# Reading a Nanobody's Contacts with a Helix-Turn-Helix Protein

Our nanobody covers a patch of helices and neighbouring loops on its target, a helix-turn-helix DNA binding protein. Small and hydrophobic side chains lie there among charged ones.

The target's sequence: MVHMTETKTAAPTFLTLADIARVIGVGIDSMRVYHQRASRNRRANAPKPGDLPAPDETFGRSPVWSAETVTEWIASRPGRGAGGGRPPRQA

The starting nanobody: EVQLVESGGGLVQAGGSLRLSCAASGSVSSNAVMGWYRQAPGKQRVVVASILSEDIIYYSNSVKGRFTISRDNAKNTVYLQMNSLKPEDTAVYYCWLQQRGGPPYWGQGTQVTVSS

The predicted pose of the binder on its target:
């Protein structure tokens, strides 16, 4: 039996728009609007805070985002109400 | 309305272990997104690990296999078990939480220092 040295796969977990909608608790139609708006803003060279980032890959015709991208997006979103939405700064 | 309090940081020798805890006060749903970031001196804050849903957990490549994120919904607490610590893991570790429809919340940070 030949044992190959296993290099760990670096393939990230990818999320579809439906996955992201489930994660943040919004409807898929809302996520499509967020994606379309963010895409339009990027094409106009006018991205806005909180825009869904560009997809990391396209599987077939479906855009997907890595779990890292989604995590960073969620954590950086501008908030409403108490608690603020920005991470603390170090001096 | 939600406050996050980290604990468990400290000084540890390389190869050692620490367990960080982050308790959320207030009403936190079981489907909230929770995770950990860290910021090393002079560097940008980067993601360490997150629980996006019960079936979607992310680890950065630098910690995969050494760190384990978990949560206890009854206590509204997320944990980061850090094993095989390296000097490169030295940073302020921040807990964060995002509920559906709400803003993200951040903890104050807890210092982890790994000496060689």
């Amino acid at each position: 039996m030949v044992h190959m040295t296993e290099t760990k796969t670096a393939a990230p977990t990818f999320l579809t728009l439906a996955d992201i909608a489930r994660v943040i608790g919004v409807g898929i139609d809302s996520m499509r609007v967020y994606h379309q708006r963010a895409s339009r803003n990027r094409r106009a060279n006018a991205p806005k805070p909180g825009d869904l980032p560009a997809p990391d890959e396209t599987f077939g015709r479906s855009p997907v985002w890595s779990a890292e991208t989604v995590t960073e997006w969620i954590a950086s979103r501008p908030g409403r109400g108490a608690g603020g939405g920005r991470p603390p700064r170090q001096a | 309305e939600v406050q996050l309090v980290e604990s468990g940081g400290g000084l540890v020798q390389a190869g050692g272990s620490l367990r960080l805890s982050c308790a959320a006060s207030g009403s936190v749903s079981s489907n909230a997104v929770m995770g950990w970031y860290r910021q090393a001196p002079g560097k940008q804050r980067v993601v360490v690990a997150s629980i996006l849903s019960e079936d979607i957990i992310y680890y950065s490549n630098s910690v995969k296999g050494r760190f384990t994120i978990s949560r206890d919904n009854a206590k509204n607490t997320v944990y980061l078990q850090m094993n095989s610590l390296k000097p490169e893991d030295t940073a302020v570790y921040y807990c964060w939480l995002q509920q559906r429809g709400g803003p993200p919340y951040w903890g104050q940070g807890t210092q982890v220092t790994v000496s060689s």

Every structure and outcome here is computed, and none is measured. Each round edits the parent, our best design so far, and is compared with it. Edits are always in the nanobody, and numbering runs sequentially along each chain, without an antibody scheme.

## Round 1

We begin in CDR2, with alanine in place of Ser50, which rests against the target's Thr71 and hydrogen-bonds to it. The modelled interaction gets weaker, so we keep the parent. No reliable pose emerges, but alanine lacks serine's hydroxyl, and the missing bond is the likely cost.

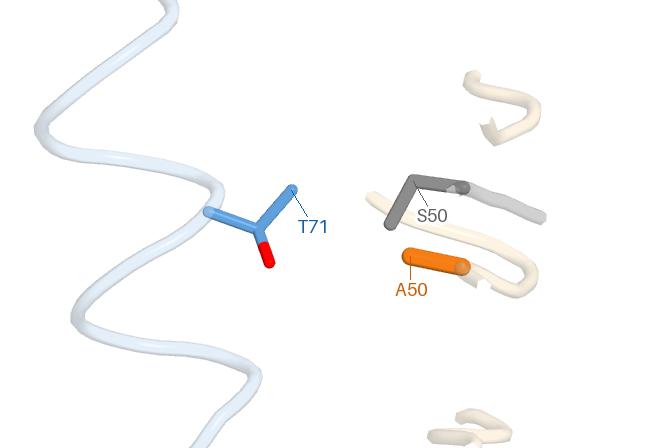
Alanine in place of Ser50 near Thr71, with the old side chain gray, the new one orange and the target blue. Throughout, dashed lines are the polar contacts of just the one model drawn; the text follows the consensus of the predictions, so the two can differ.

## Round 2

Three edits come together: isoleucine in place of Leu52, threonine in place of Gln98 and aspartate in place of Pro104. Leu52 sits against the target's Val23, Ala67, Val70 and Thr71. In CDR3, Gln98 meets the target's Ile74, while Pro104 grazes Ile74, Ala75 and Arg77.

The modelled interaction is much weaker, and the parent stays. The pose is uncertain, and we cannot single out one edit.

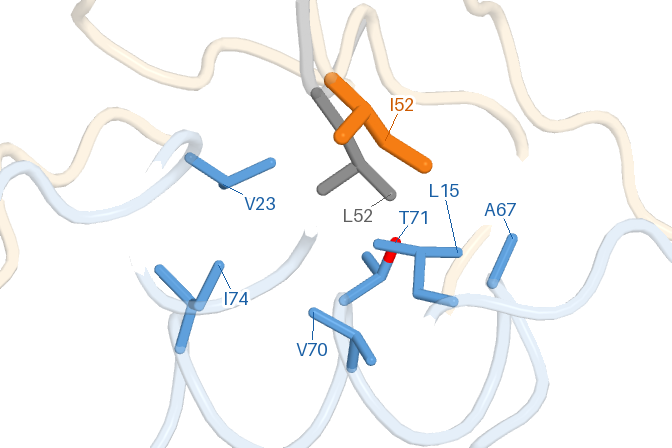
Isoleucine in place of Leu52, overlaid on the parent's pose near Val23, Ala67 and Val70.

## Round 3

Next come isoleucine in place of Asn31, asparagine in place of Tyr58 and tyrosine in place of Gln98. Asn31, in CDR1, has no lasting contact. Tyr58, in CDR2, lies on the target's Ala67 and Glu68, and Gln98 on its Ile74.

We get a much stronger modelled interaction, and a new parent. Ile31 stays free, while Asn58 keeps both neighbours and adds a hydrogen bond to Glu68's backbone. Tyr98 spans the target's Ile24 and Ile74 and hydrogen-bonds to Arg77. The pose shifts, and the nanobody's Arg100 loses its bond to the target's Arg22 backbone. The added contacts may help, but no edit is isolated.

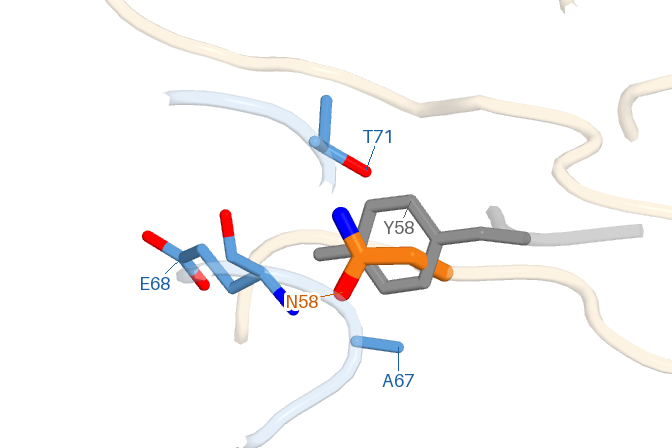
Asparagine in place of Tyr58 beside Ala67, Glu68 and Thr71.

## Round 4

Now take leucine in place of Ser50, glycine in place of Asn58 and valine in place of Arg100. The old residues meet the target's Thr71, its Ala67 and Glu68, and its Gly25, respectively.

This greatly weakens the modelled interaction, and we discard it. No dependable pose appears. Losing serine's hydroxyl again may contribute, along with either other edit.

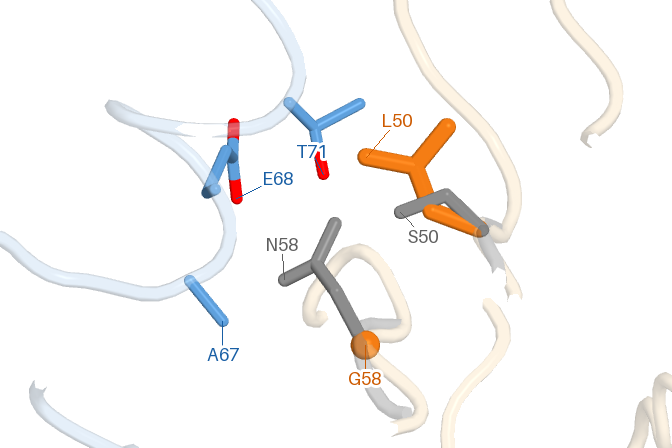
Glycine in place of Asn58 and leucine in place of Ser50, overlaid on the parent's pose near Ala67, Glu68 and Thr71.

## Round 5

What about valine in place of Leu52, which now touches the target's Leu15, Val23, Ala67 and Val70? The modelled interaction weakens, so leucine stays.

Valine reaches only Val23. In a shifted pose, the nanobody's Ala32 and Arg100 gain contacts while its Val47 leaves the target's Thr71. The shorter side chain probably underfills this hydrophobic patch.

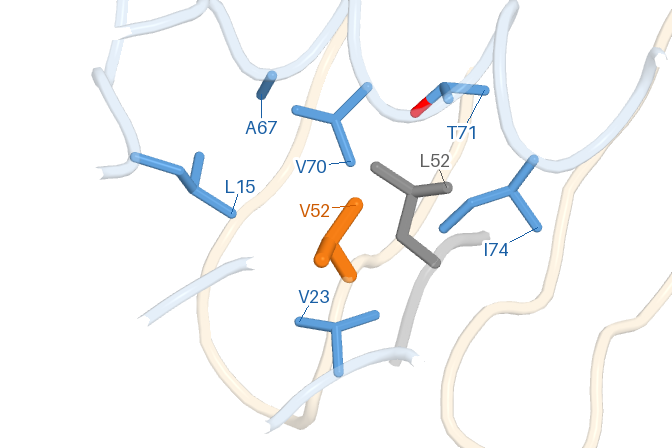
Valine in place of Leu52 among Leu15, Val23, Ala67 and Val70.

## Round 6

We try asparagine in place of Asp55, a CDR2 residue with no steady partner. The modelled interaction is about as strong as before, and the parent stands.

Asparagine finds no partner either, so the charge seems to matter little in this pose. The nanobody's Val47 leaves the target's Thr71 and Glu72 at no evident cost.

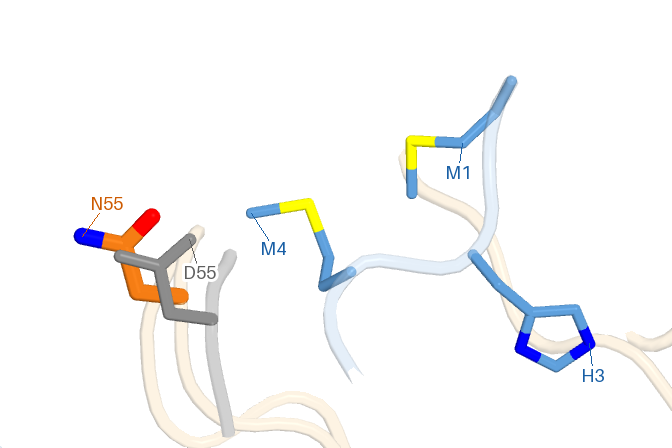
Asparagine in place of Asp55, with the target's Met1, His3 and Met4.

## Round 7

CDR3 takes leucine in place of Tyr98, glutamine in place of Arg100 and alanine in place of Pro104. On the target, Tyr98 contacts Ile24, Ile74 and Arg77, Arg100 contacts Gly25, and Pro104 contacts Ala75.

The result is a far weaker modelled interaction, and we keep none of it. No trustworthy pose is available. Removing proline may loosen the loop, though the other edits could also be responsible.

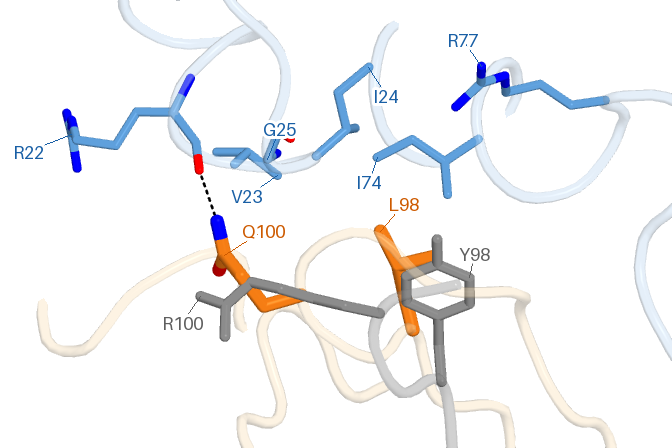
Leucine in place of Tyr98 and glutamine in place of Arg100, near Ile24, Gly25, Ile74 and Arg77.

## Round 8

Here is arginine in place of Ile57, which only brushes the target's Thr13 from CDR2. The modelled interaction hardly changes, and we retain the parent. Arginine makes no lasting contact, suggesting that this position lies outside the working interface.

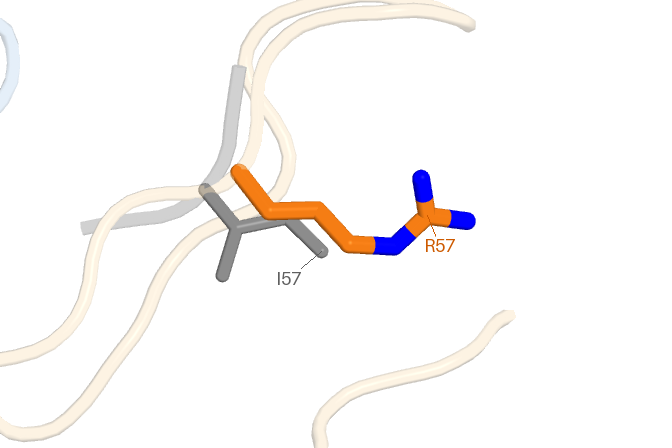
Arginine in place of Ile57, with no target residue near enough to draw.

## Round 9

Consider aspartate in place of Leu52, amid the target's Leu15, Val23, Ala67 and Val70. The modelled interaction gets much weaker, and the edit is dropped. The pose is unresolved, but burying a charge among nonpolar side chains would cost it its water with little in return.

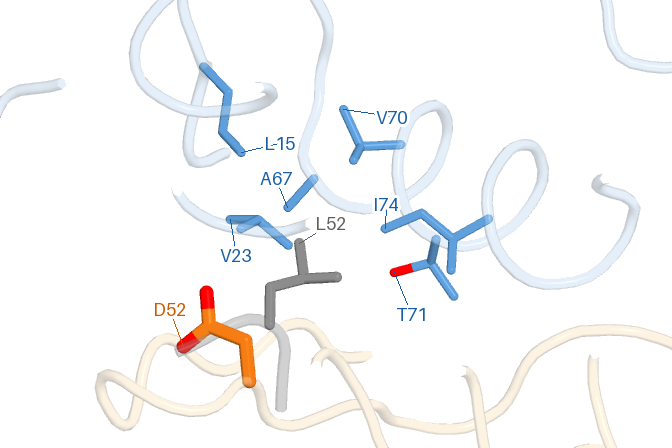
Aspartate in place of Leu52, overlaid on the parent's pose near Leu15, Val23, Ala67 and Val70.

## Round 10

We put phenylalanine in place of Pro104, which rests on the target's Ala75. The parent stays, because the modelled interaction is far weaker.

Yet the ring touches Ile74, Ala75 and Arg77, and a shift in pose brings the nanobody's Leu52 against the target's Thr71. These added contacts do not explain the loss. Proline restricts the backbone, so it may be holding CDR3 in shape.

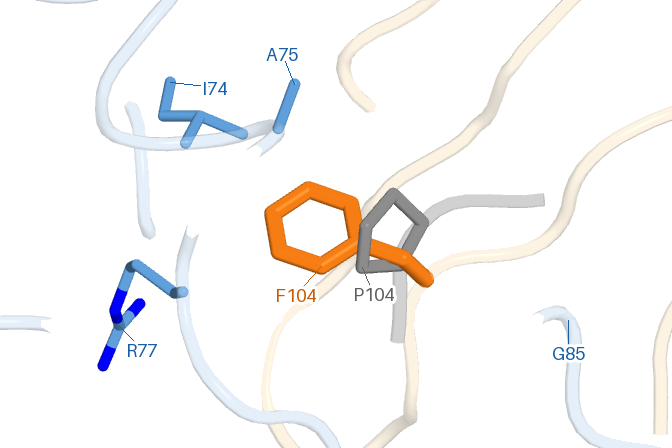
Phenylalanine in place of Pro104 beside Ile74, Ala75 and Arg77.

## Round 11

Now phenylalanine in place of Ser50, the hydrogen-bond partner of the target's Thr71. The modelled interaction weakens sharply, and serine remains. We have no reliable pose, but every replacement tried here removes the hydroxyl, and a large ring may also crowd the helix.

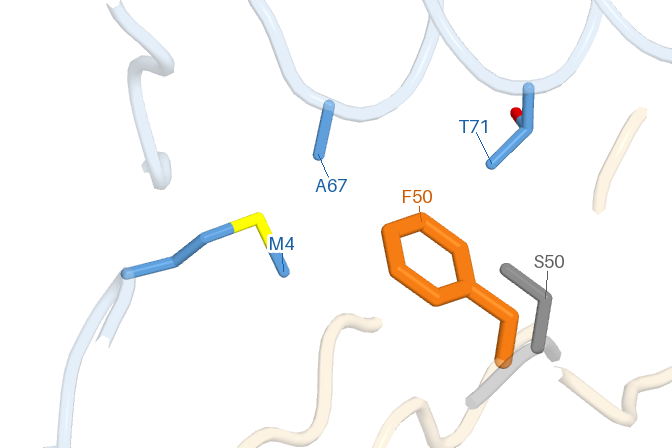
Phenylalanine in place of Ser50 near Ala67 and Thr71.

## Round 12

This round has glycine in place of Val33, aspartate in place of Asn58 and arginine in place of Tyr98. Val33, in CDR1, skims the target's Val23 and Ile74. Asn58 meets Ala67 and Glu68, and Tyr98 meets Ile24, Ile74 and Arg77.

A much weaker modelled interaction leaves the parent in place. The pose moves, Gly33 has no steady contact, and Asp58 keeps only Ala67. Arg98 hydrogen-bonds to the target's backbone at Ile74, Arg77 and Pro78, but brings its positive charge close to Arg77's. Repulsion there, or between Asp58 and Glu68, may contribute.

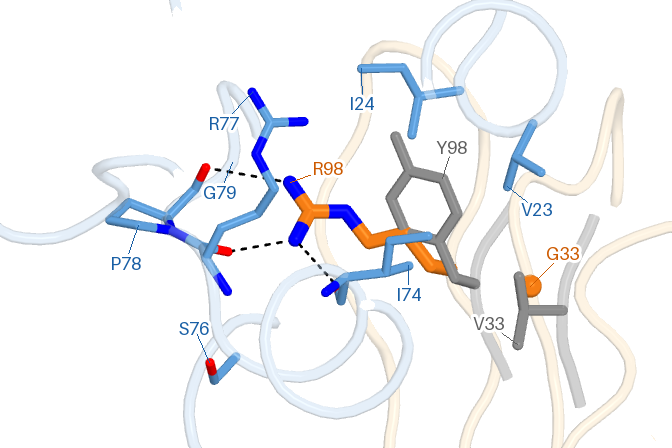
Arginine in place of Tyr98 and glycine in place of Val33, near Val23, Ile74, Arg77 and Pro78.

## Round 13

Next is phenylalanine in place of Asn58, which lies on the target's Ala67 and Glu68 and bonds to the latter's backbone. The modelled interaction gets stronger, and this becomes the parent.

The ring keeps both neighbours without the hydrogen bond, while the nanobody's Val47 leaves the target's Thr71 and Glu72. A broad nonpolar face probably covers this spot better. That suggests round 3's gain may have come from its other edits.

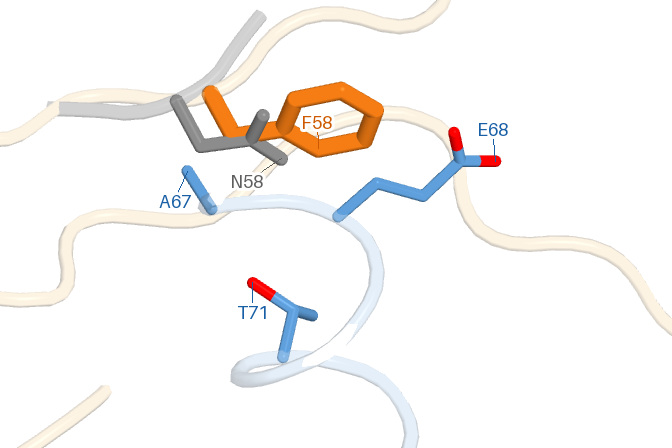
Phenylalanine in place of Asn58 beside Ala67, Glu68 and Thr71.

## Round 14

We combine valine in place of Ile31, serine in place of Tyr98 and asparagine in place of Gln99. Of the old residues, only Tyr98 has steady contacts, with the target's Ile24, Ile74 and Arg77.

Together they strengthen the modelled interaction, and we carry all three forward. Val31 now meets Ile24, Ser98 just grazes Ile74, and Asn99 stays free. In the shifted pose, the nanobody's Gly101 backbone bonds to the target's Arg77, and its Pro103 meets Pro78. Tyrosine's partners thus find new neighbours, which may explain the gain, though no single edit earns the credit.

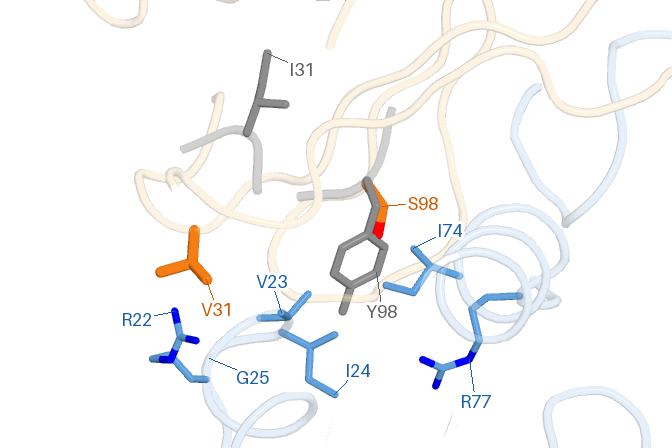
Serine in place of Tyr98 and valine in place of Ile31, near Ile24, Ile74 and Arg77.

## Round 15

Take leucine in place of Pro104, now against the target's Ala75 and Arg77. The modelled interaction is weaker, so proline stays.

Leucine keeps both contacts and adds backbone hydrogen bonds to the target's Pro78 and Arg80. The pose shifts, however, and despite other gains, the nanobody's Arg45 leaves Pro87, its Trp96 leaves Ile74, and its Asp55 loses a salt bridge that the parent makes with Arg22. Again, proline's rigidity may be what counts.

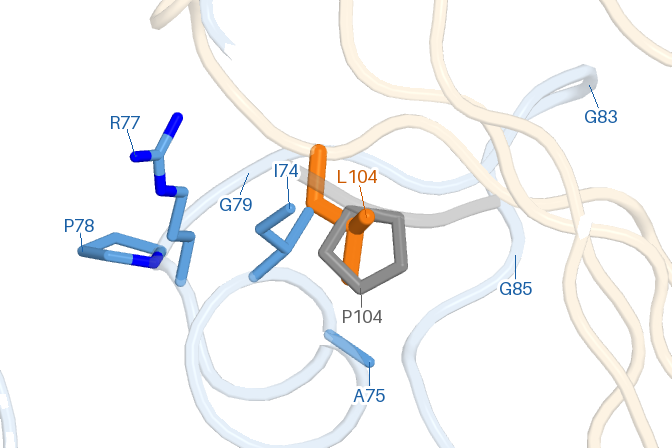
Leucine in place of Pro104 near Ala75, Arg77 and Pro78.

## Round 16

We try valine in place of Pro103, which sits on the target's Pro78 and Gly79. The modelled interaction loses strength, and we keep the parent.

Valine only skims those residues, and the nanobody's Arg100 loses its bond to the target's Gly25 backbone. New polar contacts from the nanobody's Glu1, Gly101 and Gly102 apparently do not compensate. Proline's ring probably fits this loop more closely.

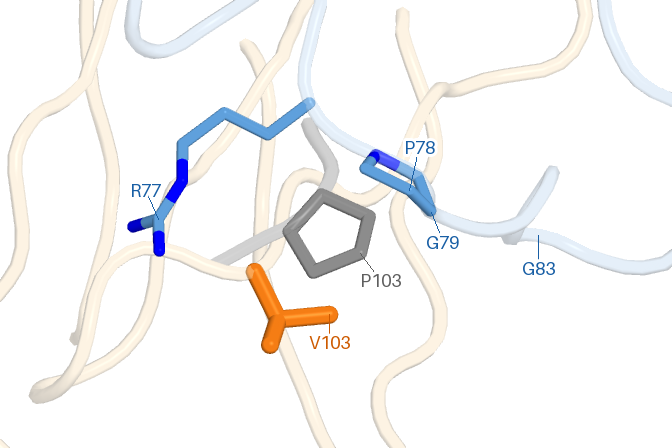
Valine in place of Pro103 near Arg77, Pro78 and Gly79.

## What this target wants

The best design comes from round 14 and differs from the start by Val31, Phe58, Ser98 and Asn99. Its modelled interaction is far stronger than the starting design's, and its interface is predicted with confidence.

Its sequence: EVQLVESGGGLVQAGGSLRLSCAASGSVSSVAVMGWYRQAPGKQRVVVASILSEDIIFYSNSVKGRFTISRDNAKNTVYLQMNSLKPEDTAVYYCWLSNRGGPPYWGQGTQVTVSS

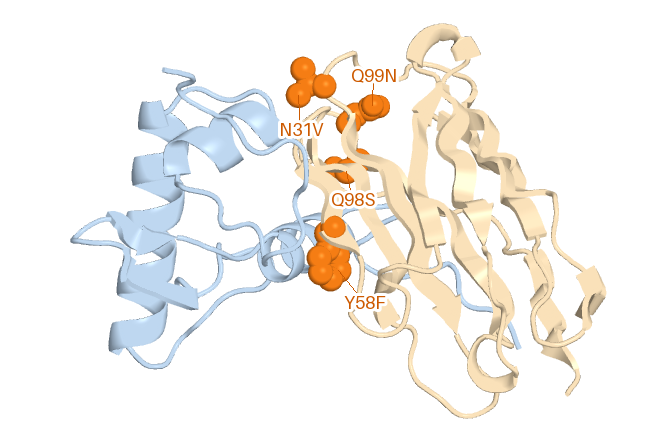
The final complex, with the target pale blue, the nanobody pale orange and the changed side chains as orange spheres.

Against the target's helices, the predictions favor a small hydrogen-bonding serine at nanobody position 50 for Thr71, a full-length leucine at 52 for the patch around Val23 and Val70, and phenylalanine at 58 over Ala67 and Glu68. The nanobody's Tyr37, Trp96 and Trp106 also gather around the target's Ala75, although no edit tests them.

In CDR3, the predictions favor prolines at 103 and 104. Serine at 98 works in combination with Val31 and Asn99, while position 57 appears tolerant.

They disfavor nonpolar replacements at 50, a shorter or charged residue at 52 and, less certainly, like charges facing the target's Glu68 or Arg77. Above all, they favor preserving the fit, since extra contacts can accompany a weaker modelled interaction.